# Side-chain replacements in a minibinder against a Mytilus TIR domain-containing protein

Target sequence: MAEKSLNVDFKYDVYVSYSDDGVSFIKNYLQPKIEQEWGLTMCCEDRDFFIGDSNVDARAVSIHESRHIIFLVTPSFREREWSSFEIERAKYEKFSRDLQKIIVIAKGIATKDMPSEFATVWKDVSLIEWPIDVDGIHMSWQKLRLSFFY

Starting minibinder, 68 residues: SALYNEILKALSPESIRRARRRFRELMRSGKLKEEITFSSYLEKLYRRAGSPENIEAAQDEVAAELQQ

Backbone model:
């Protein structure tokens, strides 16, 4: 049944791919929402990788063990060494698992400036353009929540 | 809150995982009377159980309380 298939045992509900200019958003807003408010499990490099494990294999394993993937795309994201690898790995995982969602949060960057690696799956990603205004922010959180539960 | 963090330390990873699974089911059901955060849910479980070993037994009671 659909709910049972969505409950397949994953180590994480979501892997978050981000660059240094996204760390504050993750720590102060995304992590509390995902973990404390919604009760979901999140994997992020700065917290969950062991010293000496930040390499190709650790990233690939963590993405594979995560039900969904969030790309927090901020102005420095395209310049991060691992961004292209993580996008391509997510595309491979989505090809292998139809129910996996790729969520793109665009914060402080225009849609036209998204990494070109997304082009082949763009119609299948869930895009959230992160707004500045309070009402828009509330709606963005609701959209993200729905991605996990409905 | 400080209680939430204490509960995370007091409960086994397995108990936390089961509580998260039950909470996700409640959220998906659409039957909750009010919105509730996972931290509030976990605090309710802990208070109802009175101790870590009773958490599993408390889950059905708390779920019934939160639904219509």
């Amino acid at each position: 049944m659909a709910e049972k298939s969505l409950n397949v045992d994953f180590k994480y509900d979501v892997y978050v791919s981000y660059s240094d200019d996204g760390v504050s958003f993750i720590k102060n807003y995304l992590q509390p929402k995902i973990e404390q408010e919604w009760g979901l499990t999140m994997c992020c490099e700065d917290r969950d990788f062991f010293i000496g494990d930040s390499n190709v294999d650790a990233r690939a394993v963590s993405i594979h063990e995560s039900r969904h993937i969030i790309f927090l795309v901020t102005p420095s994201f395209r310049e991060r060494e691992w961004s292209s690898f993580e996008i391509e790995r997510a595309k491979y995982e989505k090809f292998s698992r139809d129910l996996q969602k790729i969520i793109v949060i665009a914060k402080g960057i225009a849609t036209k400036d998204m990494p070109s690696e997304f082009a082949t799956v763009w119609k299948d990603v869930s895009l959230i353009e992160w707004p500045i205004d309070v009402d828009g922010i509330h709606m963005s959180w609701q959209k993200l929540r729905l991605s996990f539960f409905y | 809150s400080a209680l939430y963090n204490e509960i995370l330390k007091a409960l086994s990873p397995e108990s936390i995982r089961r509580a998260r699974r039950r909470f996700r089911e409640l959220m998906r059901s659409g039957k909750l009377k009010e919105e509730i955060t996972f931290s509030s849910y976990l605090e309710k479980l802990y208070r109802r159980a009175g101790s870590p070993e009773n958490i599993e037994a408390a889950q059905d009671e708390v779920a019934a309380e939160l639904q219509q």

The site on this Mytilus TIR domain-containing protein included a helix ending in Glu35, Gln36, Glu37 and Trp38, followed by Gly39, Leu40 and Thr41. Beside it lay the target's helical Arg145, Phe148 and Phe149 and its loop residues Asp9, Phe10, Lys11, Asp13 and Arg67.

The starting binder met the target mostly through helix 2, using Arg20, Phe23, Arg24, Met27 and Arg28. Tyr4 in helix 1, Thr37 in a loop, and Phe38 and Ser39 in helix 3 completed its interface.

Structures and binding changes alike were computed, not measured in the lab. Each variant was made from, and compared with, the best design so far, called the parent.

## Phe38Ile

What Phe38Ile did to predicted binding was reduce it sharply. In the parent, Phe38 began helix 3, lying against target Gly39 while its backbone hydrogen-bonded to the backbones of target Gln36 and Glu37. The variant could not be placed reliably on the target. Isoleucine has the same backbone groups, so the likely problem was its branched side chain standing in for a flat ring.

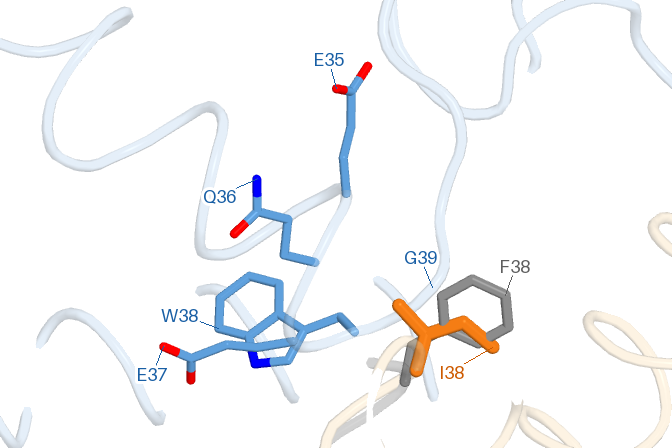
Phe38Ile, with the old side chain in gray, the new one in orange and target Glu35 through Gly39 in blue. Only one of the repeated predictions is pictured each time, with dashes for its possible hydrogen bonds; a bond that most other predictions lack is treated as absent in the text.

## Glu35Asp

Under Glu35Asp, predicted affinity held steady, and the parent was kept. The binder's Glu35 sat in a loop without a steady target contact, and aspartate, which carries the same charge on a shorter arm, found none either.

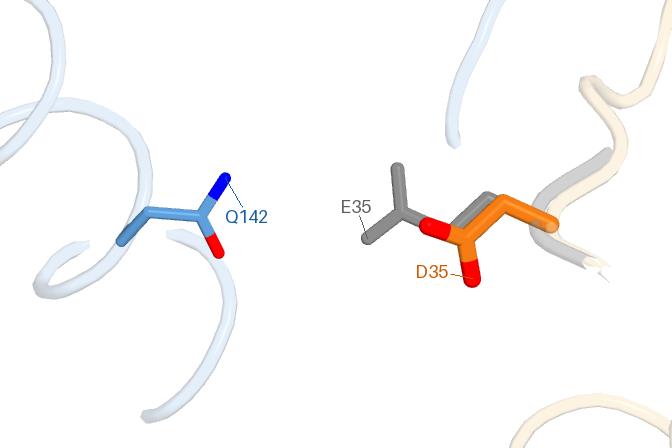
The binder's Glu35Asp replacement, shown with target Gln142.

## Phe23Tyr

With Phe23Tyr, modelled binding worsened. Phe23 in helix 2 had rested against target Trp38 and Gly39, whereas the tyrosine variant had no dependable docking position. Tyrosine adds only a hydroxyl, which suggested that this spot lacked either the room or a hydrogen-bond partner for a polar group.

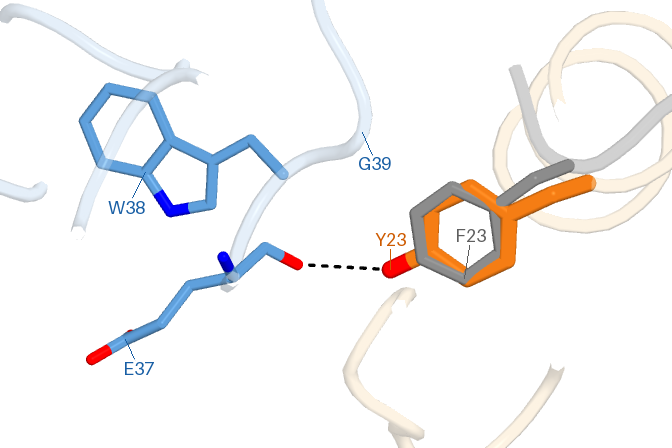
Phe23Tyr beside target Glu37, Trp38 and Gly39.

## Glu25Gln

The Glu25Gln variant was computed to bind about as strongly as the parent. Although position 25 belonged to the main binding helix, neither glutamate nor its neutral amide engaged the target consistently, so the negative charge seemed dispensable.

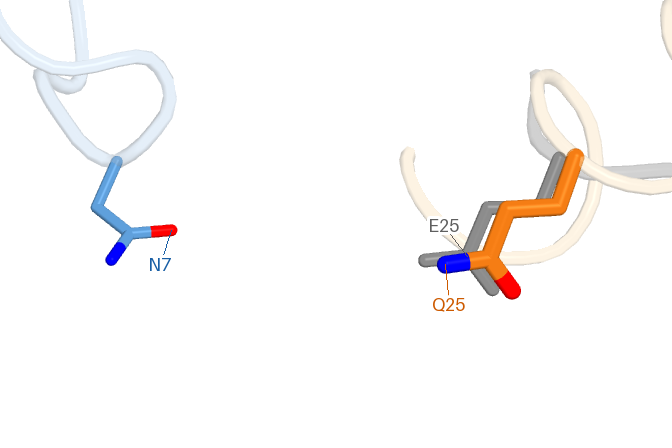
Glu25Gln, shown with target Asn7.

## Glu25Lys

The Glu25Lys variant's predicted affinity stayed level with the parent's. Lysine also had no lasting target contact. With negative, neutral and positive side chains performing alike, charge appeared to matter little here, and Glu25 stayed.

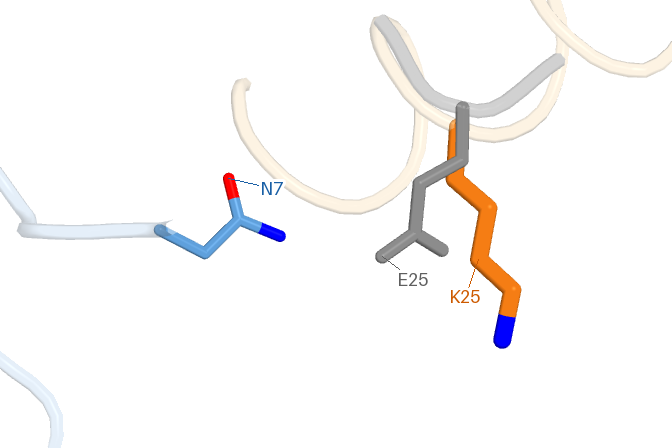
Glu25Lys, shown with target Asn7.

## Phe38His

Phe38His was expected to weaken binding greatly. No trustworthy bound arrangement emerged, leaving the fate of the backbone bonds to target Gln36 and Glu37 unknown. Histidine is flat and aromatic, but smaller and more polar than phenylalanine, so a ring alone was apparently not enough against target Gly39.

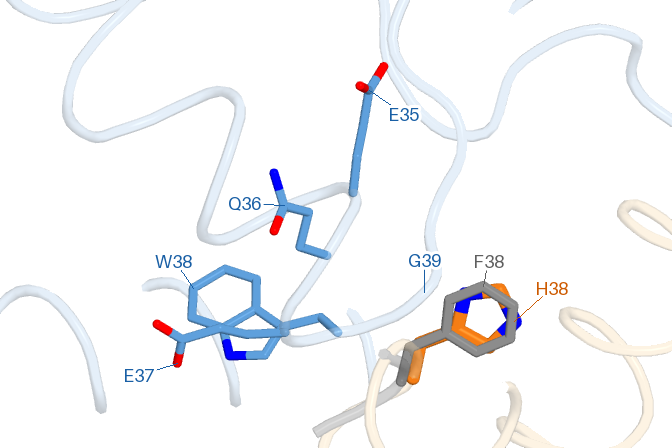
Phe38His, with the variant laid onto the parent's pose, beside target Glu35 through Gly39.

## Phe38Gly

Phe38Gly reduced predicted binding, though less severely than isoleucine or histidine had. Glycine removed the side chain that had met target Gly39, and the binder's placement again became uncertain. One reading was that an ill-fitting side chain cost more than an empty space.

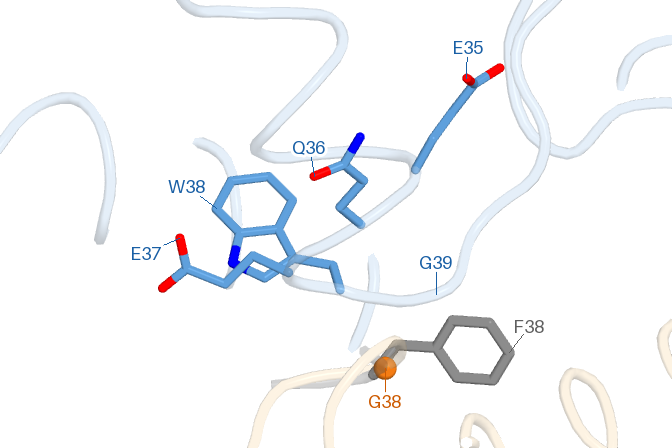
Phe38Gly beside target Glu35 through Gly39.

## Ile16Glu

Under Ile16Glu, predicted affinity went up a great deal, and this variant became the parent. Neither isoleucine nor glutamate at this helix 2 position held a steady contact with the target, so the contacts did not explain the gain. Glutamate might have stabilized the early part of an arginine-rich helix, but that was conjecture.

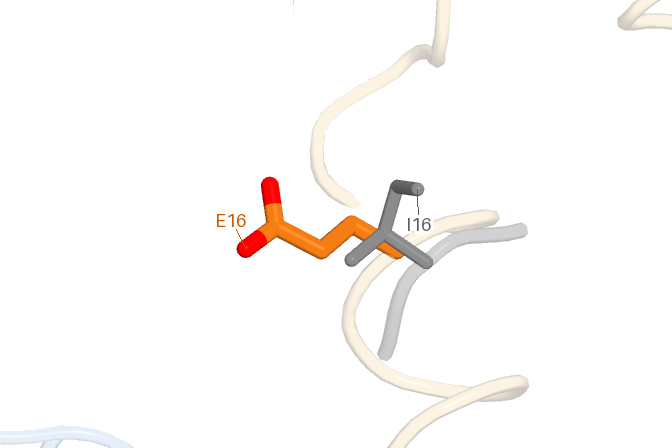
Ile16Glu, with no target residue close enough to be drawn.

## Arg24Ile

With Arg24Ile, modelled binding improved, and the replacement was carried forward alongside Glu16. Arg24 in helix 2 had formed a salt bridge with target Asp13 while leaning on target Leu40 and Phe149. Isoleucine kept both hydrophobic contacts and gave up the bridge.

The binder's Arg21 then paired with target Asp13, and its Arg17 gained a hydrogen bond to the backbone of target Phe10. The benefit plausibly came from this division of labor, with a nonpolar residue covering the nonpolar patch and a neighboring arginine meeting the charge.

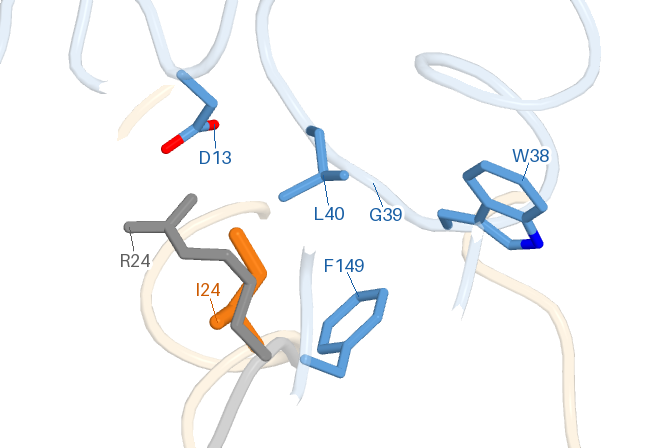
Arg24Ile among target Asp13, Trp38, Gly39, Leu40 and Phe149.

## Phe23Gln

The Phe23Gln variant was computed to bind far less strongly than the parent. Where phenylalanine had sat against target Trp38 and Gly39, glutamine only grazed them and target Glu37. Together with the tyrosine result, this pointed to a preference for a wholly nonpolar ring at position 23.

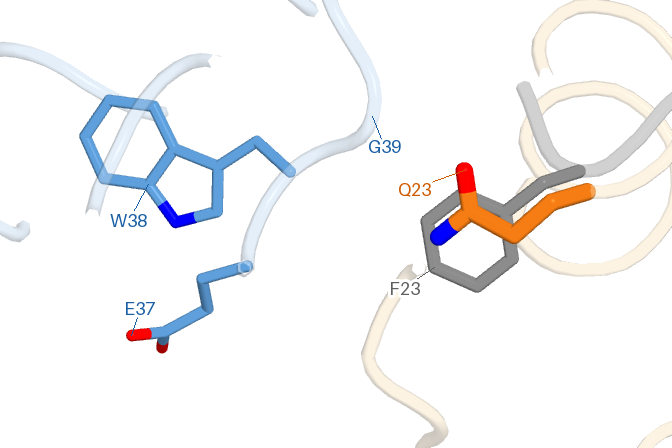
Phe23Gln beside target Glu37, Trp38 and Gly39.

## Lys44Arg

The Lys44Arg variant's predicted affinity remained about level with the parent's. This helix 3 replacement preserved the positive charge, and neither side chain had a regular partner on the target. Lys44 was retained.

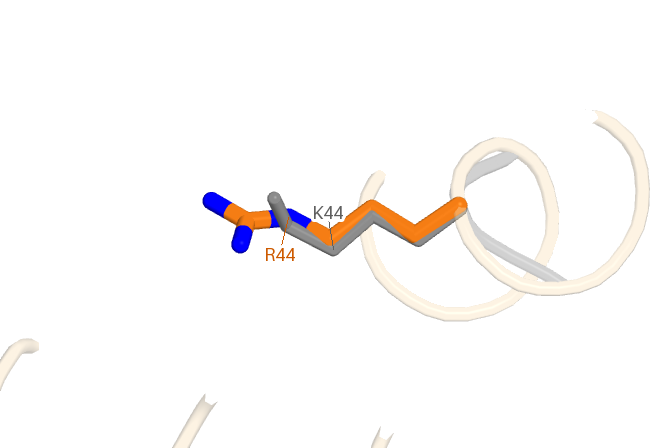
Lys44Arg, with no target residue near enough to show.

## Ala10Leu

Ala10Leu was expected to leave binding much as it was. Neither alanine nor the larger leucine in helix 1 touched the target consistently. Elsewhere, the binder's Phe23 lost its contact with target Gly39 at no evident cost. The replacement was not adopted.

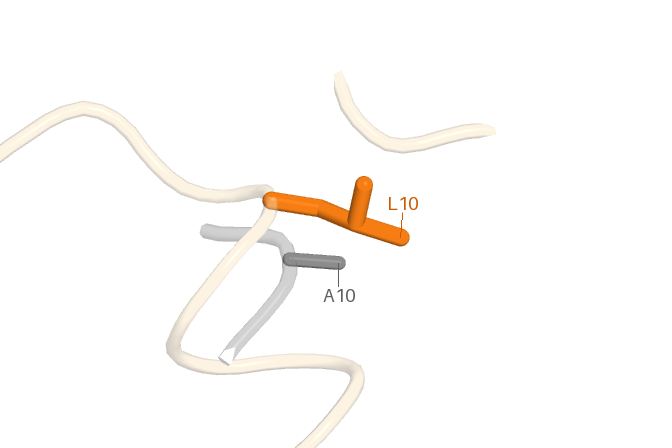
Ala10Leu, with no target residue within drawing range.

## Thr37Arg

Thr37Arg cut predicted binding sharply. Thr37, in the loop just before the binder's Phe38, had rested against target Glu37. Arginine kept that contact and added a salt bridge to the same residue, but the binder's Arg17 lost its salt bridge with target Asp9 and its hydrogen bond to the backbone of target Phe10.

Accommodating the long side chain may have shifted the binder on the site. An attractive local charge pair did not guarantee a better interface overall.

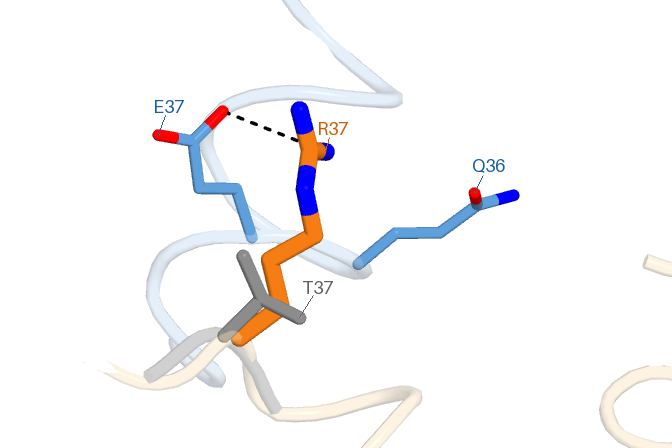
Thr37Arg beside target Gln36 and Glu37.

## Arg47Lys

Under Arg47Lys, computed affinity was essentially unchanged, as was the parent. One positive residue replaced another in helix 3, with no persistent target contact before or after.

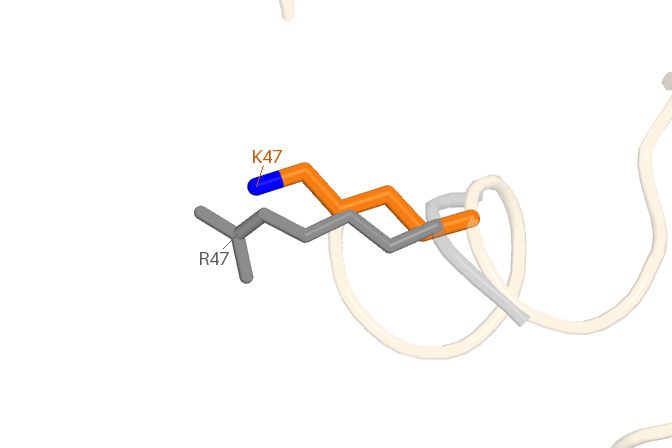
Arg47Lys, with no target residue close enough to appear.

## Arg17Met

With Arg17Met, modelled binding held. In the parent, Arg17 in helix 2 formed a salt bridge with target Asp9 and hydrogen bonds to the backbones of target Phe10 and Lys11. Methionine instead lay against target Thr41, while the binder's Glu35 gained a salt bridge with target Arg145. The new contacts may have offset the lost ones, but without a clear gain, Arg17 stayed.

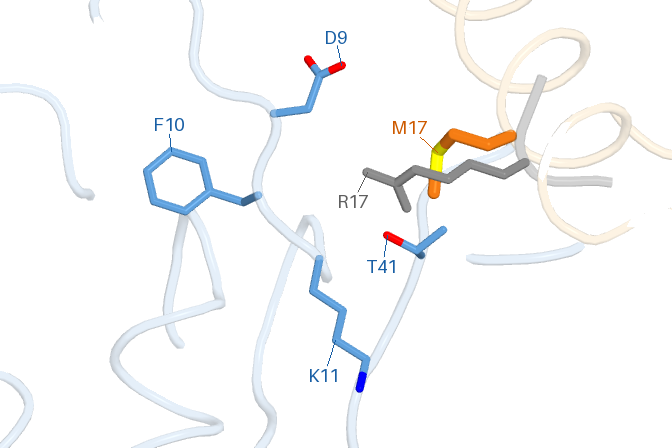
Arg17Met among target Asp9, Phe10, Lys11 and Thr41.

## Phe38Leu

The Phe38Leu variant was predicted to bind far less strongly than the parent. Phe38 had still been touching target Gly39 and making backbone bonds to target Gln36 and Glu37, whereas leucine yielded no reliable complex. Hydrophobicity alone therefore seemed insufficient. All the replacements tried here were consistent with phenylalanine's flat, nonpolar ring helping to position the backbone for those bonds.

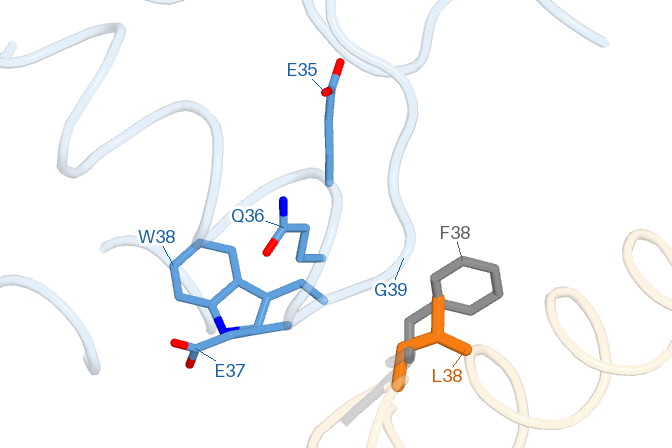
Phe38Leu beside target Glu35 through Gly39.

## Arg17Ala

The Arg17Ala variant's predicted affinity sank below the parent's. Alanine gave up the polar contacts with target Asp9, Phe10 and Lys11 and, unlike methionine, made no steady substitute. Position 17 apparently needed a side chain long enough to reach the target, though not necessarily a charged one.

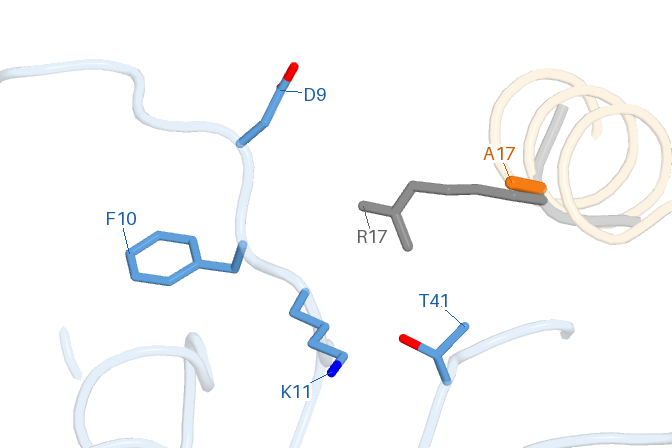
Arg17Ala, shown with target Asp9, Phe10, Lys11 and Thr41.

## Ala49Gly

Ala49Gly was expected to leave binding about the same, and it was not carried forward. Neither residue at this helix 3 position had a stable target contact. The binder's Glu34 gained a salt bridge with target Arg145 and its Phe23 lost contact with target Gly39, with no clear net effect.

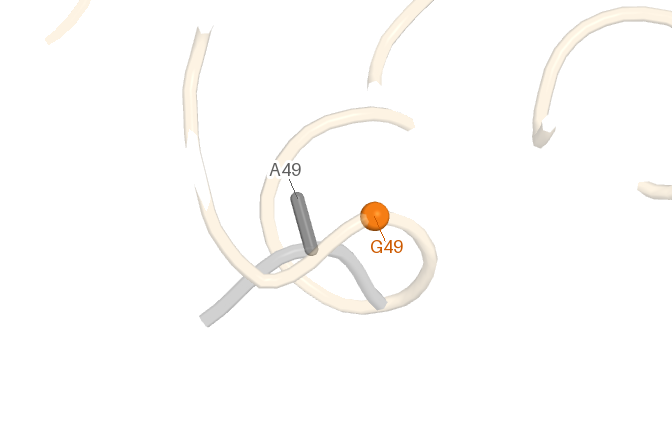
Ala49Gly, with no target residue near enough to be drawn.

## The final design

The best design carried Ile16Glu and Arg24Ile. It was predicted to bind far better than the starting minibinder, and its interface was modelled with confidence.

Final sequence: SALYNEILKALSPESERRARRRFIELMRSGKLKEEITFSSYLEKLYRRAGSPENIEAAQDEVAAELQQ

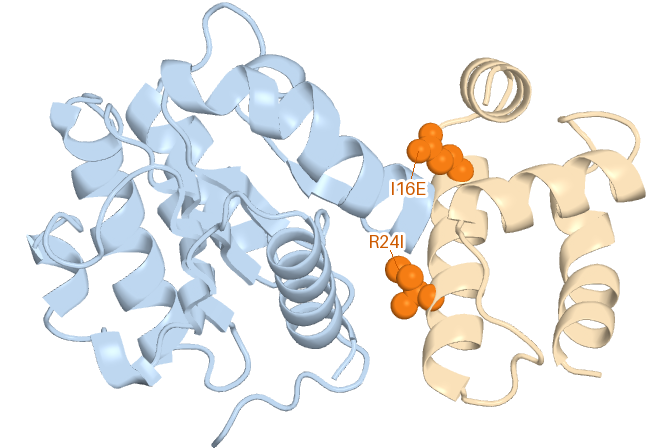
The whole final complex, with the target in pale blue, the binder in pale orange and the side chains from Ile16Glu and Arg24Ile as orange spheres.

## What this target wanted from a binder

The predictions favored phenylalanine at binder positions 23 and 38, the first against target Trp38 and both against target Gly39. Backbone hydrogen bonds surrounded this core: binder Phe38 bonded to target Gln36 and Glu37, Ser39 to target Gln36, and Arg20 to target Glu35 and Gly39. The binder's Tyr4 also touched target Gln36, Met27 met target Phe149, and Arg28 bonded to the backbone of target Phe148. Positions 4, 20, 27, 28 and 39 were never varied, so their preferences remained untested.

Along helix 2, the predictions favored nonpolar isoleucine at 24 against target Leu40 and Phe149, with Arg21 pairing with target Asp13 despite the like charge of target Arg67 nearby. They also favored a long side chain at 17, either arginine or methionine, and glutamate at 16, for reasons the contacts did not reveal.

The replacements to avoid, by the same predictions, were polar ones at 23; isoleucine, leucine, histidine or glycine at 38; alanine at 17; and arginine in place of the compact Thr37. Those tried at binder positions 10, 25, 35, 44, 47 and 49 made little computed difference.